The target is the bacterial phosphocarrier protein HPr: MKEFKYVVTDNEGIHARPAGELVKLVKGFESTISIEKEGKKVDCRKLLALMGLGVKKGHEVTFTIEGADEEAAYEAVSKFMQENL

The starting antibody Fv, numbered sequentially along each chain: VH: QVQLVQSGAEVKKPGASVKVSCKASGYTSTSDFAHWVRQAPGQGLEWMGYILPDTGNTKYNEKFKGKATMTSDTSASTAYMELSSLRSDDTAVYYCARLFVTEDSSSFYWGQGTTVTVSS VL: DIVMTQSPSTLSASVGDRVTITCKASQSVDDDLAWYQQKPGKAPKLLISDATTLQSGVPSRFSGSGSGTEFTLTISSLQPDDFATYFCQQYDDEYLTFGQGTKLEIK

Modelled complex:
Amino acid sequence: MKEFKYVVTDNEGIHARPAGELVKLVKGFESTISIEKEGKKVDCRKLLALMGLGVKKGHEVTFTIEGADEEAAYEAVSKFMQENL
Amino acid sequence: QVQLVQSGAEVKKPGASVKVSCKASGYTSTSDFAHWVRQAPGQGLEWMGYILPDTGNTKYNEKFKGKATMTSDTSASTAYMELSSLRSDDTAVYYCARLFVTEDSSSFYWGQGTTVTVSS
Amino acid sequence: DIVMTQSPSTLSASVGDRVTITCKASQSVDDDLAWYQQKPGKAPKLLISDATTLQSGVPSRFSGSGSGTEFTLTISSLQPDDFATYFCQQYDDEYLTFGQGTKLEIK
Repeated sequence: MKEFKYVVTDNEGIHARPAGELVKLVKGFESTISIEKEGKKVDCRKLLALMGLGVKKGHEVTFTIEGADEEAAYEAVSKFMQENL
Repeated sequence: QVQLVQSGAEVKKPGASVKVSCKASGYTSTSDFAHWVRQAPGQGLEWMGYILPDTGNTKYNEKFKGKATMTSDTSASTAYMELSSLRSDDTAVYYCARLFVTEDSSSFYWGQGTTVTVSS
Repeated sequence: DIVMTQSPSTLSASVGDRVTITCKASQSVDDDLAWYQQKPGKAPKLLISDATTLQSGVPSRFSGSGSGTEFTLTISSLQPDDFATYFCQQYDDEYLTFGQGTKLEIK
């Protein structure tokens, strides 16, 4: 199991465009990938759930990644967040 | 128990506007989407758009851009949809629906619907 | 847009029958598919979410199967209360789309 925290820097937060790109990225891995904000934890494969977290600039989120390809998923998701959010 | 209660039926003349409300009670979250869905008489269900009350962000089905305006009042746990320049083919039942997603499941809750009738 | 196509449009059946309704998506929606029951003058009632997850209070004679582009709603032994219209609905994208509906009628 891999876990990391990230503070969102994008002025629009996790909005439709980067949310869709994140979901597409996550669907490329077999690992279970979850995102949590303030105790609400959702599956990153679920676009409406991800957008529904209401993550804004300055909010901290926690990713939890578990599966056979968790190392590769961790690297890809952390890089995606840093480059796009 | 989540309940969505919509405003009552409306009868309007062509050219008028109408504002439909949808009040949530029980479990409510400003982060959950409020979707609006139309059902014309004898027809299927047609998605009109959503509002995310927490941010005010909206997405409209292209067919309803300029026709529908979605807003919310988070202090009242209420979503609104206003229809402008009403025509007879706007006659339909209008539903609000809200998606609640947990780690284990997804669920949609529906309001009872609001009948809007547009006639001369 | 993701197009959802149901078959059949109308189904005539008797109490006790096993009935099957299918829904096809124009592209994969993974398991982001819901089944609804709707009776005249009422809002849709959610039966199944995530393709296979039966909602609380829904009788176990209802079941869902499938993933990706093909989905099935099955009623194992039809009861009088089950005569209604059924819709599938995808939520894999931020916009929602619905199947055109299947009217289940008493024979």

Every structure here is predicted, and every verdict on binding comes from scoring those models, with nothing measured.

## Mutant 1: H:S31I and L:L96Y

Pairing H:S31I in the heavy chain (H:) with L:L96Y in the light chain (L:) gives far lower predicted affinity than the starting design, which remains our reference. The CDR-H1 serine grazes G52 and the CDR-L3 leucine grazes L48 (target residues carry no prefix). Both replacements are bulkier, so crowding is possible, but the mutant cannot be placed reliably on HPr.

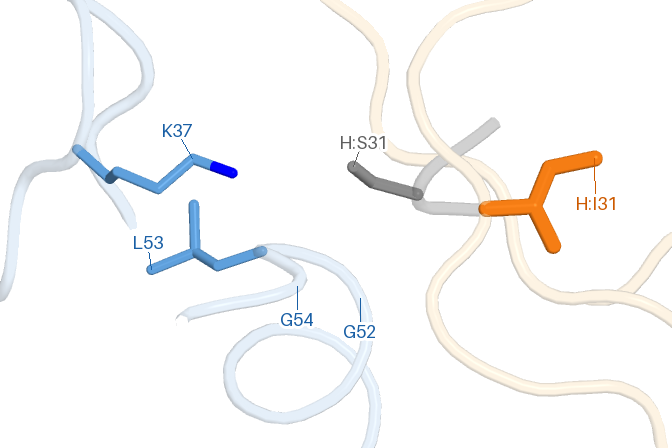
H:S31I near K37, G52, L53 and G54, with the old side chain gray, the new one orange and target residues blue. These views use one predicted model apiece and draw its polar contacts as dashes; the text counts only contacts that most of the models share.

## Mutant 2: L:L96W

With L:L96W alone, the antibody is predicted to bind more weakly. Tryptophan only brushes L48, as leucine does, while the binder shifts and H:D32 loses its salt bridge to K40. The large ring may displace the antibody without adding useful packing.

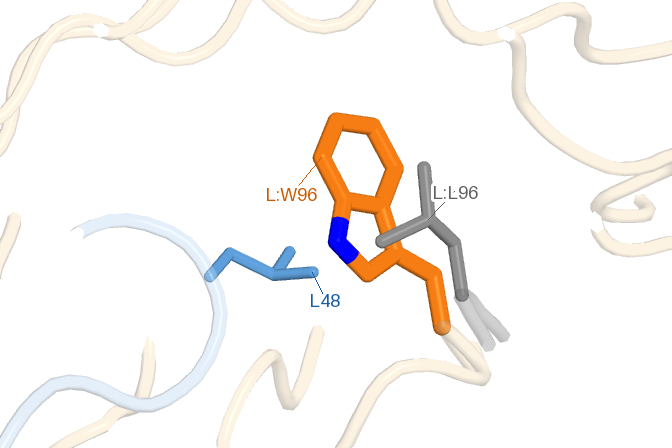
L:L96W beside target L48.

## Mutant 3: H:Y50V

H:Y50V, in CDR-H2, is inferior by the score. The tyrosine makes only slight contact with M51, and the valine mutant has no dependable pose. Perhaps the ring supports neighboring loops, but its target contact explains little.

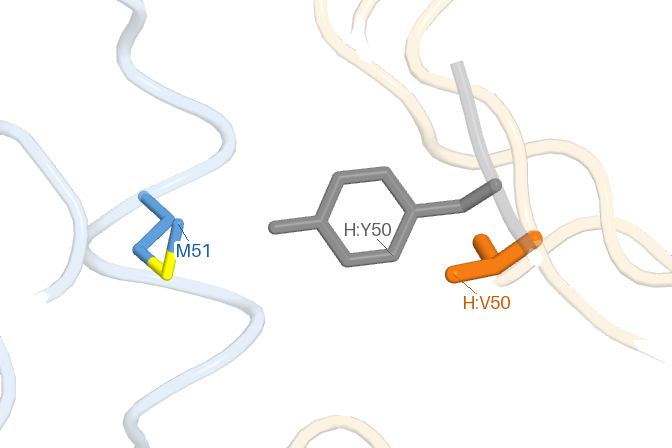
H:Y50V beside target M51.

## Mutant 4: H:D54I and L:E94R

The modelled interface deteriorates sharply with H:D54I and L:E94R. In the reference, the CDR-H2 aspartate skims G54 and K56, and the CDR-L3 glutamate skims A16, L47, L48 and M51. Removing acids and adding arginine may suit this lysine-rich surface poorly, though the mutant's placement is too uncertain to tell.

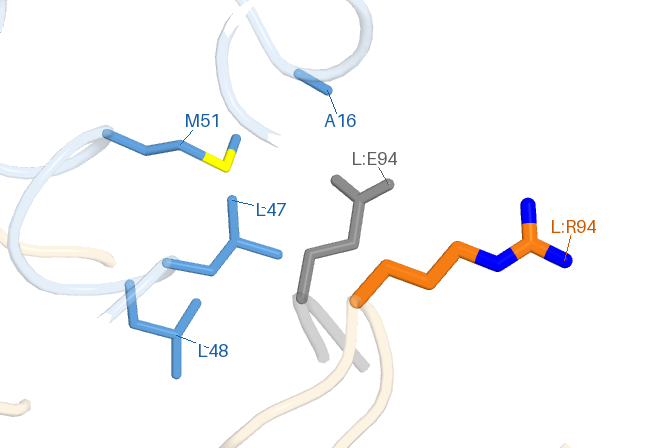
L:E94R laid onto the reference pose, with target A16, L47, L48 and M51.

## Mutant 5: L:E94M

Predicted affinity is lower for L:E94M. Methionine settles against L47, L48 and M51, which the glutamate hardly reaches. A nonpolar side chain looks well matched to that patch, so the contacts do not explain the loss.

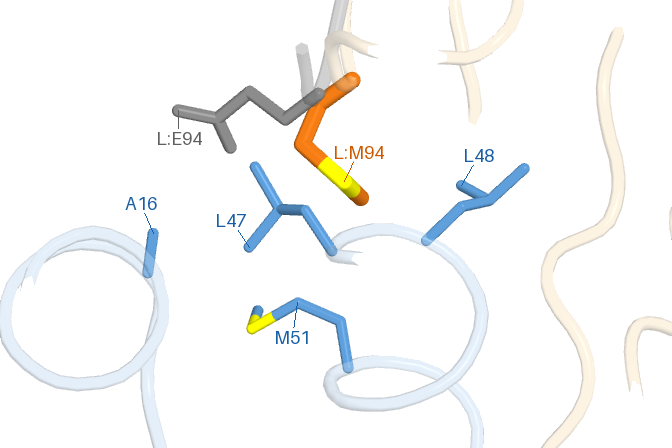
L:E94M among target A16, L47, L48 and M51.

## Mutant 6: H:S31G and L:Y91M

The mutant carrying H:S31G and L:Y91M is predicted to bind much more weakly. The original serine lightly touches G52, as the CDR-L3 tyrosine does L48. Glycine could loosen its loop and methionine could remove aromatic support, but without a trustworthy pose or separate mutants, the cause stays open.

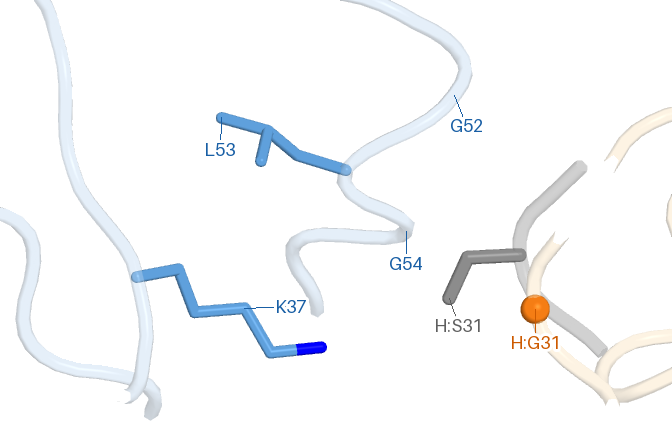
H:S31G laid onto the reference pose, with target K37, G52, L53 and G54.

## Mutant 7: H:F33T and H:D54W

Together, H:F33T and H:D54W are far inferior by the score. The CDR-H1 phenylalanine covers L48, M51 and G52, and threonine offers much less nonpolar surface. Tryptophan, meanwhile, adds bulk where the aspartate skirts G54 and K56. Either could be costly, and the prediction gives no reliable arrangement to inspect.

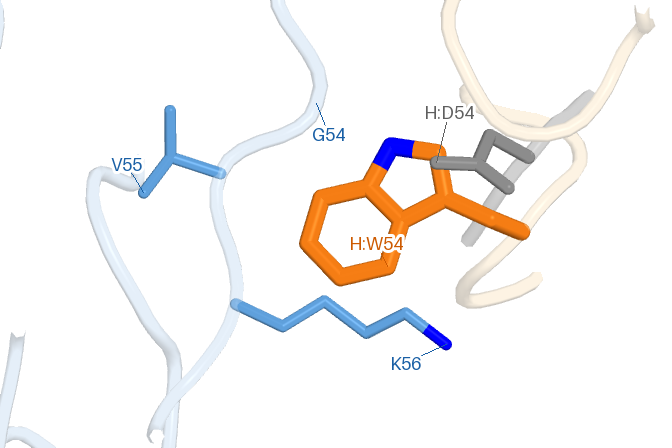
H:D54W near target G54, V55 and K56.

## Mutant 8: L:D30W

L:D30W, in CDR-L1, leaves predicted affinity about the same. Aspartate both rests against K27 and forms a salt bridge with it, while tryptophan keeps only the packing. A ring against lysine's hydrocarbon stem may offset the lost charge pair. The starting design is still the reference.

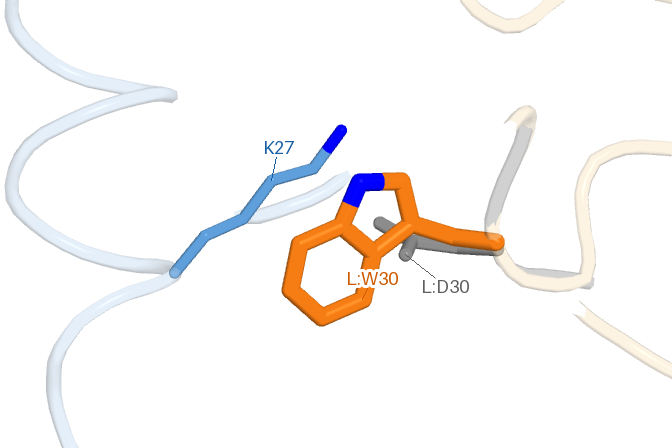
L:D30W beside target K27.

## Mutant 9: H:F33I and H:D54E

With H:F33I and H:D54E, the antibody is predicted to bind more tightly, and this becomes the reference. Isoleucine retains phenylalanine's contacts with L48 and G52 but gives up M51. Glutamate, one carbon longer than the loosely engaged aspartate, forms a salt bridge with K37, lies against G54 and hydrogen-bonds to K56 through its own backbone.

Nearby, H:T30 now meets K40 and H:S31 nestles against A49 and G52, although the bridge from H:D32 to K40 disappears. Glutamate's reach plausibly helps, but the pair shares the credit.

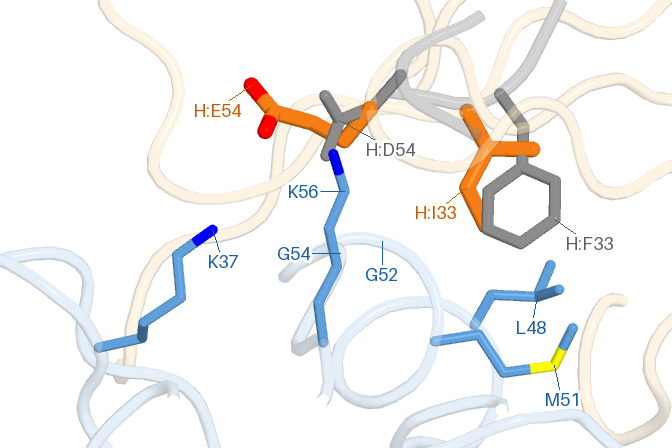
H:F33I and H:D54E with target K37, L48, M51, G52, G54 and K56.

## Mutant 10: H:L52V and L:D93T

Adding H:L52V and L:D93T improves the modelled interface, and both join the reference. In CDR-H2, valine contacts M51 as leucine does. In CDR-L3, threonine stays on the fringe of L47 and L48, like aspartate. Elsewhere, H:H35 gains contact with L48 while H:I33 loses G52. A smaller side chain may let the heavy chain settle differently, or removing a charge near the target's leucines may help.

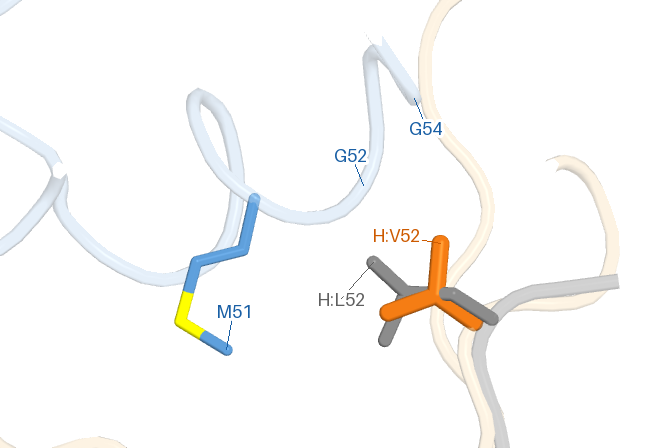
H:L52V near target M51, G52 and G54.

## Mutant 11: H:S31Q and H:E54D

Combining H:S31Q with the reversal H:E54D lowers predicted affinity. The reference serine hydrogen-bonds to the backbone of A49 and L53 and fits against A49 and G52. Glutamine keeps the L53 bond but leans on K40 and L53 instead. Aspartate preserves the K37 salt bridge while losing the G54 contact and K56 hydrogen bond. Side-chain length seems to matter, though the two effects cannot be separated.

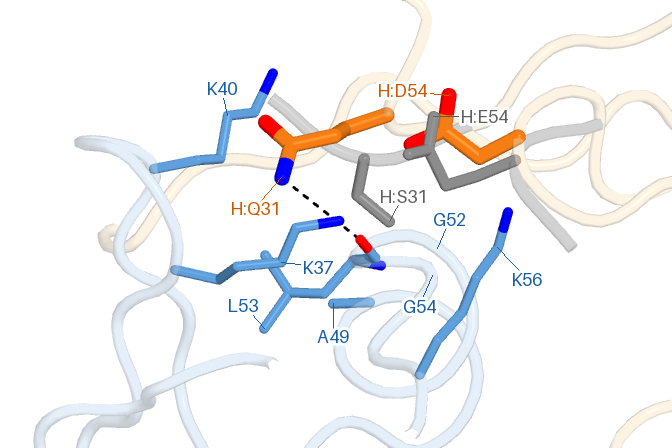
H:S31Q and H:E54D with target K37, K40, A49, G52, L53, G54 and K56.

## Mutant 12: H:V101S

H:V101S, in CDR-H3, is superior by the score and enters the reference. Serine sits against A49 just as valine does, so the differences lie elsewhere: H:E103 gains a backbone-to-backbone hydrogen bond with K41, and H:S31 gains packing against L53. The smaller, unbranched residue may let the loop fit more closely, apparently outweighing a new approach between the negative charges of H:E54 and target E38.

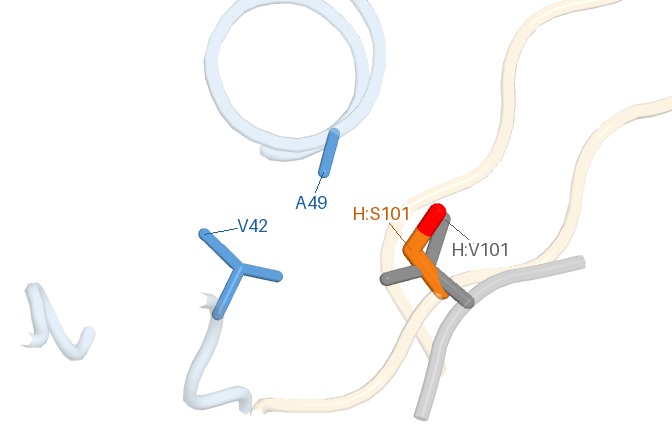
H:V101S beside target V42 and A49.

## Mutant 13: H:S101V and L:V29I

Restoring valine with H:S101V, alongside L:V29I, makes the modelled interface deteriorate. Valine reaches V42 as well as A49, while neither side chain at L:29 in CDR-L1 consistently meets HPr. K27 gains packing from L:D30 and a salt bridge from L:D32. However, the H:E103 backbone bond and H:S31's packing against L53 both vanish, supporting the idea that serine at H:101 permits them.

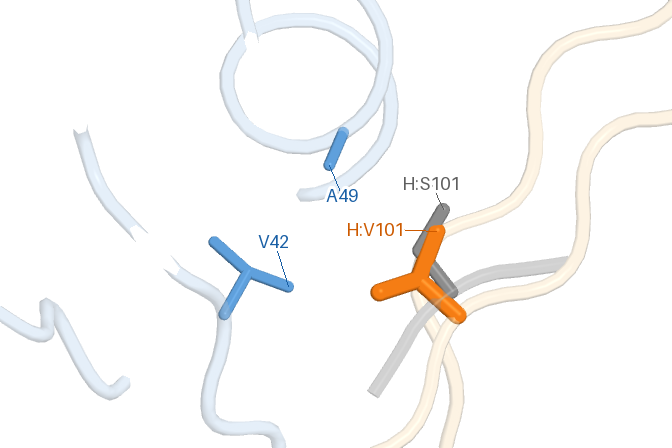
H:S101V beside target V42 and A49.

## Mutant 14: H:H35E and H:L99W

Predicted affinity is far lower with H:H35E in CDR-H1 and H:L99W in CDR-H3. Both original residues press against L48. Tryptophan maintains that contact, but glutamate scarcely does, and H:V52 loses M51 while H:E54 loses its hydrogen bond to K56. New contacts with G52 and K27 do not compensate. Charge and bulk beside L48 may disturb the fit as far away as CDR-H2.

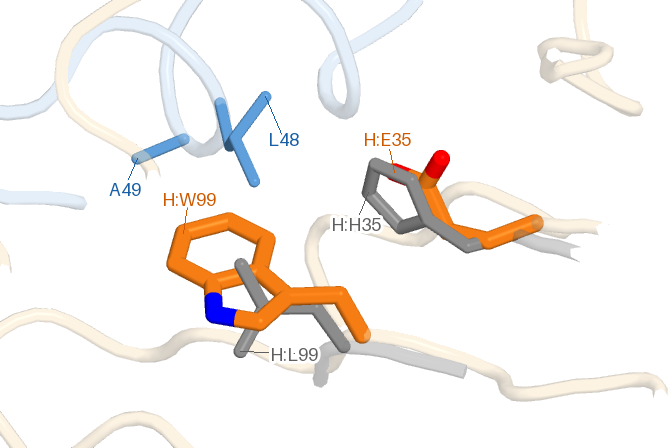
H:L99W and H:H35E near target L48 and A49.

## Mutant 15: H:S31E and L:D30G

H:S31E with L:D30G is predicted to bind more weakly, so the reference stands. Glutamate forfeits serine's hydrogen bonds and packing and lands near the similarly charged E38, while glycine drops aspartate's salt bridge to K27. H:V52 also loses M51. These costs appear to outweigh added packing by H:I33 and H:E54, and the latter's separation from E38.

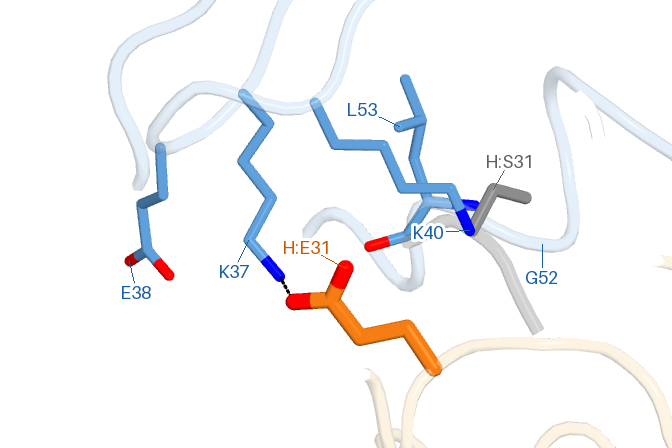
H:S31E with the reference binder laid onto the new pose, near target K37, E38, K40, G52 and L53.

## What HPr wants from a binder

The best design is mutant 12, which carries H:F33I, H:L52V, H:D54E, H:V101S and L:D93T and is predicted to bind far more tightly than the start.

Its sequence: VH: QVQLVQSGAEVKKPGASVKVSCKASGYTSTSDIAHWVRQAPGQGLEWMGYIVPETGNTKYNEKFKGKATMTSDTSASTAYMELSSLRSDDTAVYYCARLFSTEDSSSFYWGQGTTVTVSS VL: DIVMTQSPSTLSASVGDRVTITCKASQSVDDDLAWYQQKPGKAPKLLISDATTLQSGVPSRFSGSGSGTEFTLTISSLQPDDFATYFCQQYDTEYLTFGQGTKLEIK

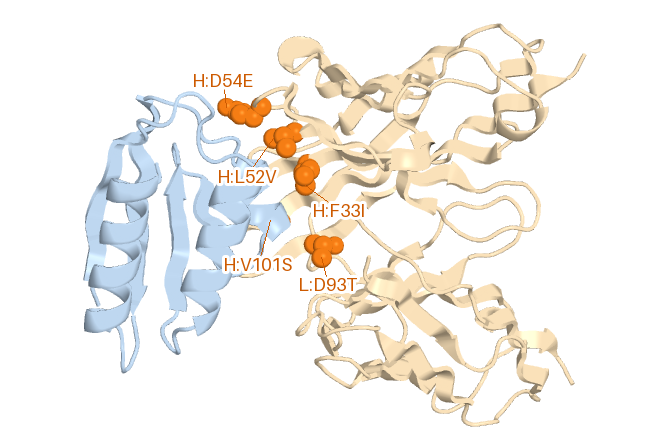
The final complex, with HPr pale blue, the binder pale orange and side chains that differ from the start as orange spheres.

The predictions favor a close fit around HPr's nonpolar L48 and M51. In the confidently modelled final complex, H:I33, H:H35 and H:L99 surround L48, while H:Y50, H:V52 and L:E94 meet M51. Beside this patch, small polar residues fare best: H:S31 hydrogen-bonds to the backbone of A49 and L53, and H:S101 seems to let H:E103 pair with the backbone of K41. H:D32 adds a backbone bond to G52.

Around that core, the models favor acids facing the target's lysines. L:D31, L:D32 and L:D50 pair with K46, and L:D30 and L:D92 with K27, although L:30 also tolerates tryptophan. At H:54, glutamate bridges to K37 while keeping contact with G54 and K56.

The predictions argue against tryptophan at L:96, valine at H:50 and methionine at L:94, even though the last adds packing. With less certainty, because the mutations come in pairs, they also discourage replacing H:S31, putting large nonpolar residues at H:54, and bringing charge or bulk up against L48.